Side-chain swaps in a nanobody against a phage minor tail protein

This site asks a binder to cover greasy side chains and exposed backbone while accommodating the acidic groups scattered among them. It spans helix, strand and loop on a minor tail protein from unclassified Caudoviricetes, possibly a single domain of that protein. Every structure, and every gain, loss or lack of change described here, is a computational estimate rather than a measurement.

Target: MEIKIDVQPANVTKTADRLLEGDAVIWEGNLAVLVEAGFPAFKPDHVDMTLVVYTANGSARVNPIVDRKQEFMTVRMEAR

Starting nanobody: QVQLVETGGGLVQAGGSLRLSCAASGNSFSRLNFGWYRQAPGKQRELVAAINTAGRAEYADSVQGRFTISRDNAKNAVYLQMNSLTPEDTAVYFCNARKYTLPIGEPGELYWGQGTQVTVSS

Predicted complex (target, then binder):
């Protein structure tokens, strides 16, 4: 079984503190999906994220800590 | 709901070590962020260590390098290994849990244990 995913910009940005688990965003030029997030214990203005980033060579997990108001371009993924 | 029970407190000589345990009951342990707070007599409760759902640990400057927080999702337990203890570490230690919520920027439910006394003598 083969499933093809179309990725389209949603033309909407969200700040880091408004992202939801499962949201797809652009991270450093690549498609990324938010798997998990929270707040660092000693940095109340930041968000501690787990992203799965998809590149030409596969995928990788990254754990950036970002300003809670950092903006992310959201994308939509459609199966066809 | 989540219930938290701390154990492992006691009397220890300065320079010694102690390991605290926090047993969590209820659902969704793997989705909780945990912290250890302490409160000495006459002082406000302060966060000393925290661990998120991914296992990333953070520490207050006063305990960095001496304390280690860890979690065991299979046992529904959180631990605080305390080394090189000094009398200034004397306090009641509380386990705390925060439920992961959506959207990420909104704090979730907050749970506290009853505390365990740690006393460090010279």
């Amino acid at each position: 079984m083969e499933i093809k995913i179309d990725v389209q910009p949603a033309n909407v940005t969200k700040t880091a503190d408004r992202l939801l688990e499962g949201d797809a965003v652009i991270w450093e030029g690549n498609l990324a999906v938010l798997v998990e997030a929270g707040f660092p214990a000693f940095k109340p203005d930041h968000v501690d994220m787990t992203l799965v980033v998809y590149t030409a060579n596969g995928s990788a997990r990254v754990n950036p800590i970002v300003d809670r108001k950092q903006e992310f371009m959201t994308v939509r993924m459609e199966a066809r | 709901q989540v219930q938290l029970v701390e154990t492992g407190g006691g009397l220890v000589q300065a320079g010694g070590s102690l390991r605290l345990s926090c047993a969590a009951s209820g659902n969704s342990f793997s989705r909780l962020n945990f912290g250890w707070y302490r409160q000495a007599p006459g002082k406000q409760r302060e966060l000393v260590a925290a661990i998120n759902t991914a296992g990333r640990a953070e520490y207050a400057d006063s305990v960095q390098g001496r304390f280690t927080i860890s979690r065991d999702n299979a046992k529904n337990a959180v631990y605080l290994q305390m080394n090189s203890l000094t009398p200034e570490d004397t306090a009641v230690y509380f386990c705390n849990a925060r439920k992961y919520t959506l959207p990420i920027g909104e704090p979730g439910e907050l749970y506290w244990g009853q505390g365990t006394q740690v006393t460090v003598s010279s």

Residues are numbered sequentially along each chain, without an antibody scheme. All swaps are in the nanobody, and each design is compared with the template, the best sequence so far, which stays in place unless a replacement is stated.

The first design combines I104P and G108D in CDR3, and predicted affinity falls. I104 rests against target A37 and G38, while G108 has no stable partner. The variant cannot be placed reliably; proline may distort the loop, although the new acid could also contribute.

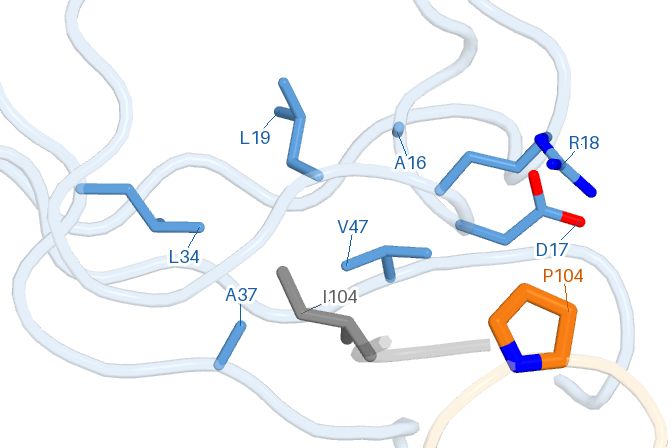
I104P overlaid on the template's pose near target D17, A37 and V47, with the old side chain gray, the new one orange and target residues blue. Each close-up shows one of several predicted models, with close polar atoms joined by dashes; the description keeps to bonds found in a majority of the models.

With E58I in CDR2 and G105Y in CDR3, predicted binding is reduced. Binder E58 lies against target P40, A41 and F42 and hydrogen-bonds to the backbone of the latter two, which an isoleucine side chain cannot do. Tyrosine adds bulk where G105 only grazes target D17, F39 and R68. No dependable pose emerges.

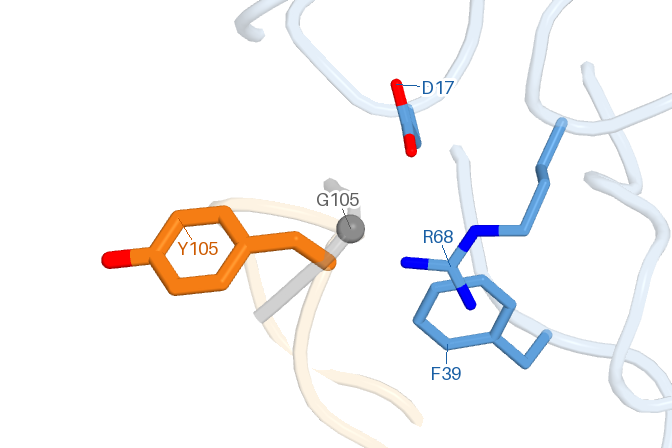
G105Y with target D17, F39 and R68.

A design carrying A50S in CDR2 and Y100T in CDR3 is less likely to bind, by the model. The original residues merely brush target A41 and A37, respectively, and the new pose is uncertain, so the contacts offer little explanation.

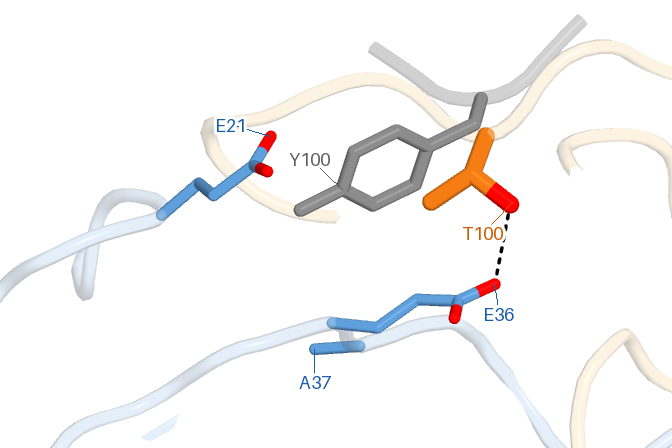
Y100T with target E21, E36 and A37.

For the CDR2 pair N52H and E58Y, predicted affinity falls. Binder N52 hydrogen-bonds to target D48, and E58 to the target's loop backbone. Rings may be unable to reproduce that geometry, though the complex is too uncertain to show it.

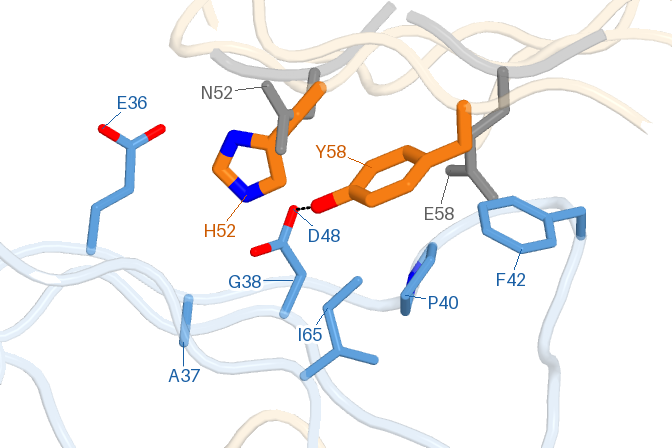
E58Y and N52H with target P40, F42 and D48.

Pairing N52H with Y100T also reduces predicted binding, with no settled pose. Disturbing the bond to target D48 is a plausible cause, but both swaps have appeared only alongside others.

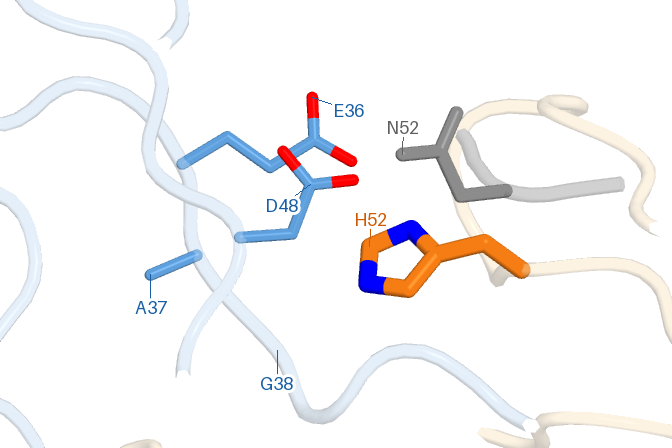
N52H with target E36 and D48.

Y100F and L102F, both in CDR3, leave predicted binding essentially unchanged. Position 100 trades a glancing contact with target A37 for one with F39. F102 keeps the leucine's packing against target L20 and E21 and reaches E36, suggesting room for a larger hydrophobe. The template is retained.

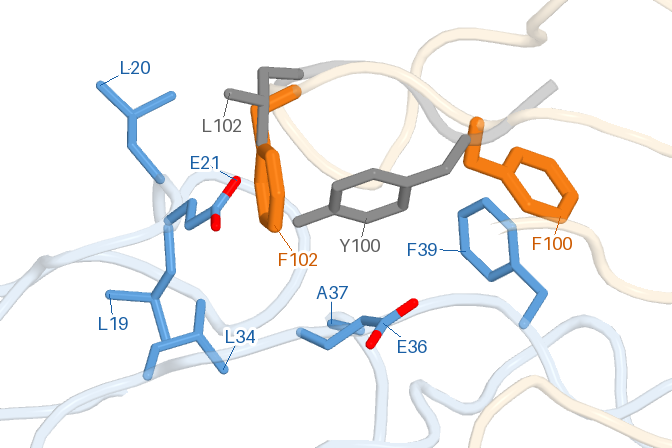
L102F and Y100F with target L20, E21, E36 and F39.

S30P in CDR1 with R56L in CDR2 makes the nanobody less likely to bind, by the model. S30 has no lasting contact, whereas R56 forms a salt bridge with target D48, hydrogen-bonds to the N63 backbone and leans on I65. Leucine can supply neither polar interaction, which may explain why no reliable pose is found.

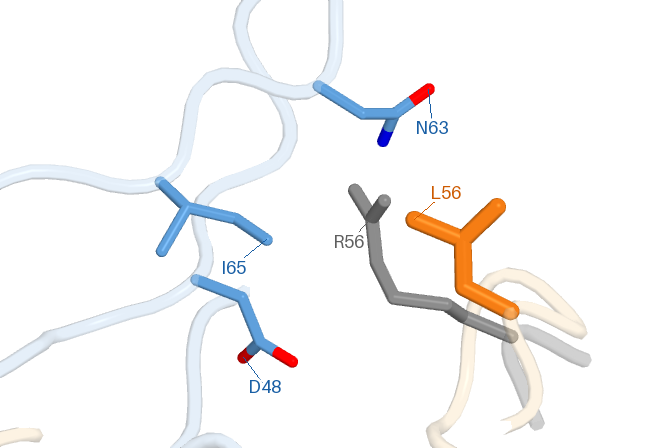
R56L with target D48, N63 and I65.

With K99R and I104L in CDR3, predicted affinity rises sharply. Position 99 has no persistent contact before or after. L104 keeps target A37 and G38, adds packing against D17, F39 and V47, and forms a backbone-to-backbone hydrogen bond with D17, while binder R31 loses its salt bridge to target E21. Moving the side-chain branch away from the backbone probably lets the loop seat more closely, though the leucine is not tested alone. This design becomes the template.

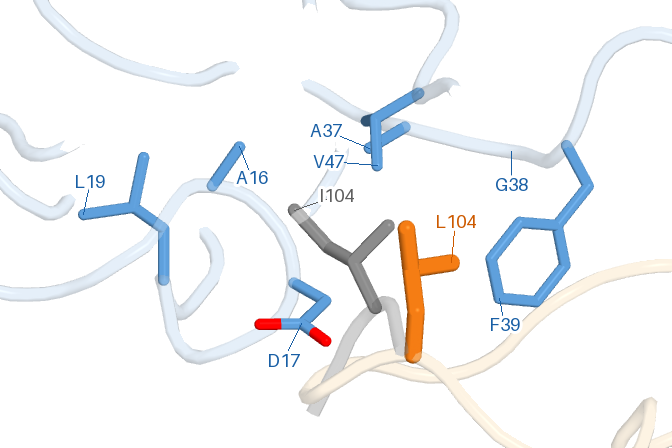
I104L with target D17, A37, G38, F39 and V47.

T53V in CDR2 and L102I in CDR3 greatly reduce predicted binding. Valine lacks the hydroxyl with which T53 can hydrogen-bond to target E36, and isoleucine reshapes a side chain now lying against target L20, E21, L34 and A37. Without a trustworthy pose, either could be responsible.

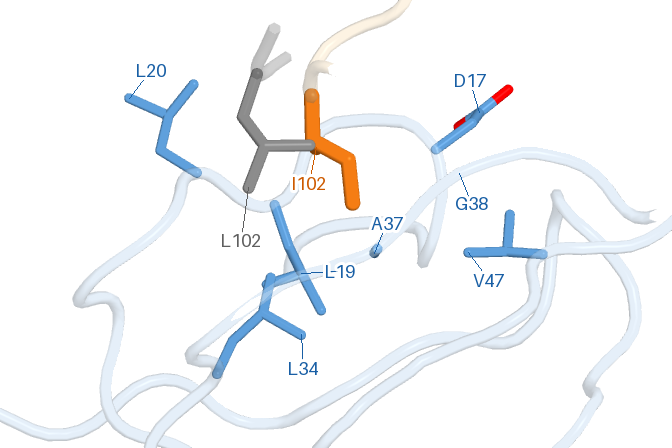
L102I with target L20, L34 and A37.

Predicted affinity falls steeply for R56E with L104I, and the binding mode is unresolved. Glutamate replaces the salt-bridge partner of target D48 with a like charge, presumably a repulsive one, while the reversion at 104 puts the leucine's close fit at risk.

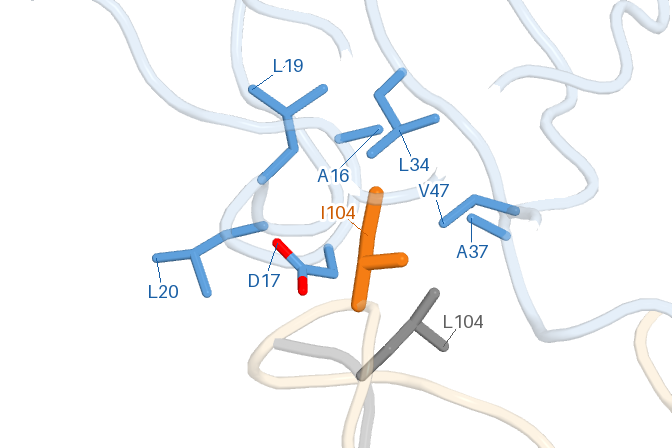
L104I with target D17, A37 and V47.

N33S in CDR1, together with L104I, gives a design much less likely to bind, by the model. Neither residue at 33 holds a steady contact. I104 still meets target D17, A37, F39 and V47 but loses G38 and the backbone bond to D17. This points to position 104, although an indirect effect of the serine remains possible.

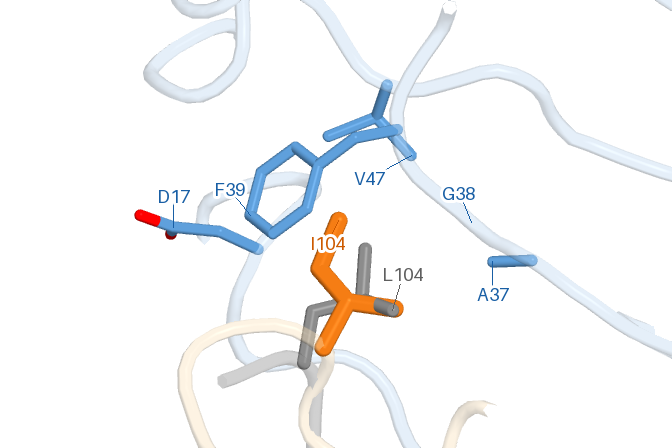
L104I with target D17, A37, G38, F39 and V47.

With G105T and E106D in CDR3, predicted binding is improved. Where glycine only skimmed target F39, T105 packs against D17 and R18 and bonds backbone to backbone with D17. Position 106 remains without a stable partner, and binder R31 gains a salt bridge to target E36. The threonine seems the likelier contributor, and both swaps pass into the new template.

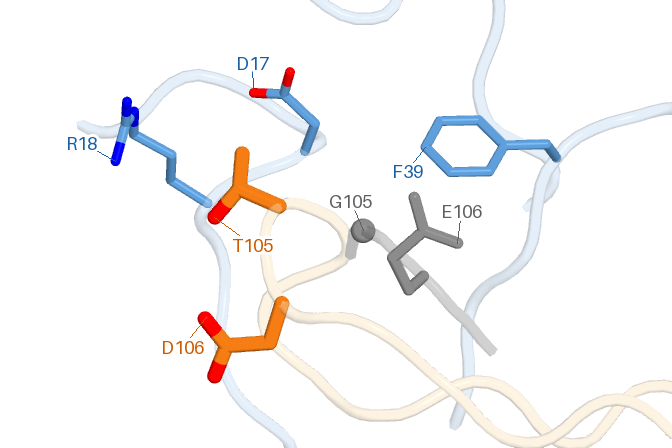
G105T and E106D with target D17, R18 and F39.

Y100R with T105R brings a large fall in predicted affinity. In this template, Y100 lies against target G38 and F39 and hydrogen-bonds to the F39 backbone. Long, charged arginines may suit neither that surface nor the place of T105 beside target R18, but the pose is too doubtful to tell.

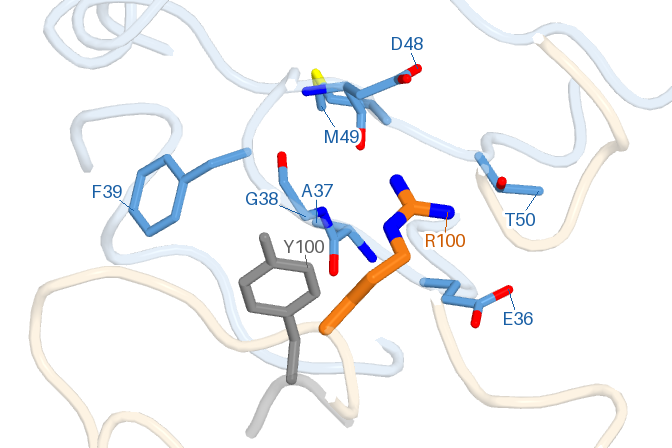
Y100R overlaid on the template's pose near target G38, F39 and D48.

For L104W and T105I, predicted binding is strongly reduced, with no credible placement. Both original residues hold the backbone of target D17. Tryptophan may be too large for the space the leucine fills, and isoleucine adds bulk next door.

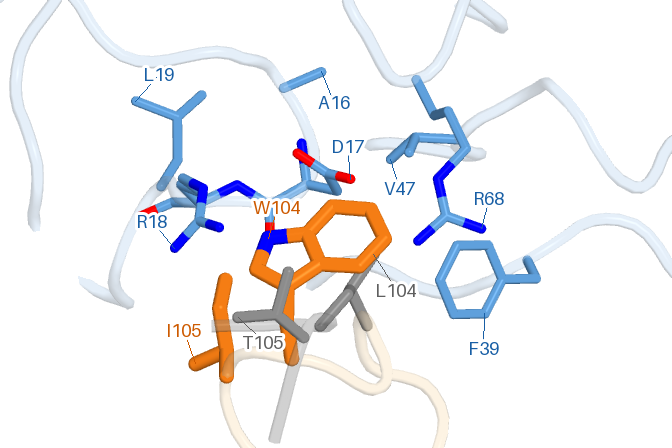
L104W and T105I overlaid on the template's pose near target D17, R18, F39 and V47.

L102G and T105G make binding far less likely, by the model. Position 102 goes from packing against target L20, E21, E36 and A37 to just brushing L20. G105 keeps the backbone bond to target D17 but loses the packing on D17 and R18. Binder R31, E58 and Y100 also lose their polar links to target E36, F42 and F39, respectively, suggesting that a stripped, more flexible loop loosens the wider interface.

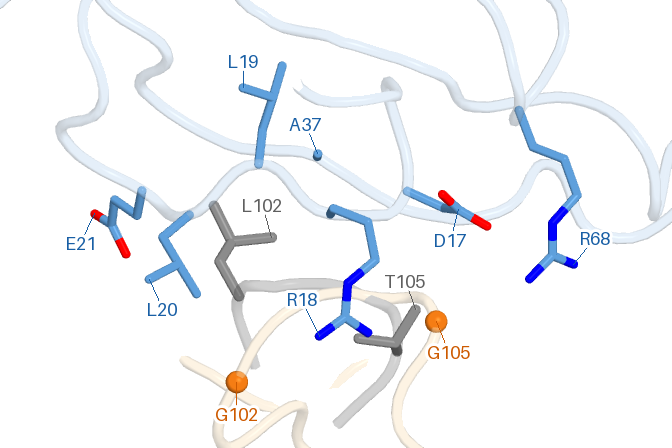
L102G and T105G with target D17, R18, L20 and E21.

When Y100L accompanies L104I, predicted affinity falls markedly. L100 only grazes target A37 and G38, giving up the tyrosine's packing and hydrogen bond at F39. Here I104 retains the leucine's contacts, yet binder T105 loses its hold on target R18 and the D17 backbone, and the bridge from binder R31 to target E36 disappears. Either swap could have shifted the loop.

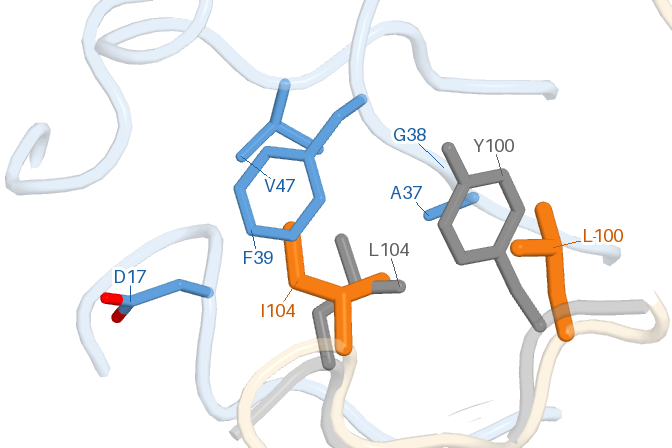
L104I and Y100L with target D17, A37, G38 and F39.

With A50V and T53N in CDR2, predicted binding is much reduced. V50 packs against target A41, which alanine scarcely reached, while N53 keeps the hydrogen bond to target E36 but loses the threonine's packing there. These modest changes do not readily explain so large a drop.

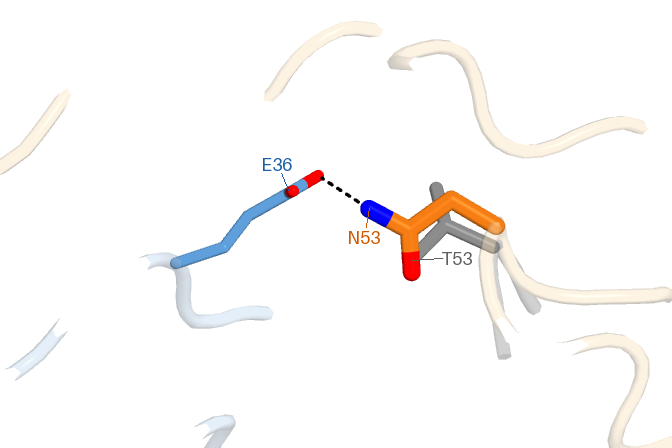
T53N with target E36.

The best design overall carries K99R, I104L, G105T and E106D. Its predicted binding is greatly improved over the start, and its interface is modelled with confidence.

Final nanobody: QVQLVETGGGLVQAGGSLRLSCAASGNSFSRLNFGWYRQAPGKQRELVAAINTAGRAEYADSVQGRFTISRDNAKNAVYLQMNSLTPEDTAVYFCNARRYTLPLTDPGELYWGQGTQVTVSS

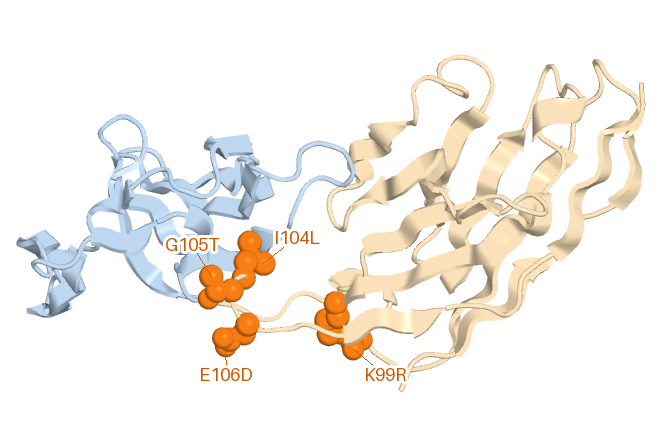
The final complex, with the target pale blue, the nanobody pale orange and side chains that differ from the start as orange spheres.

The predictions favor a CDR3 that combines hydrophobic packing with backbone pairing: leucine at 104 against target A37, G38, F39 and V47, threonine at 105 against R18, and both bonded to the D17 backbone. Binder Y100 covers target F39, P103 meets R18 and L20, and position 102 suits leucine, or perhaps phenylalanine, beside L20. The preferred design answers the target's acids with binder R31 and T53 at E36, and N52 and R56 at D48. Binder E58 bonds to the backbone of target A41 and F42, with framework L47 and A60 packing alongside. The predictions argue against isoleucine, proline or tryptophan at 104, glycine at 102, bulky residues at 105, and replacing the polar CDR2 contacts, especially with an acid at 56. Because all swaps come in pairs, these single-position preferences remain inferences.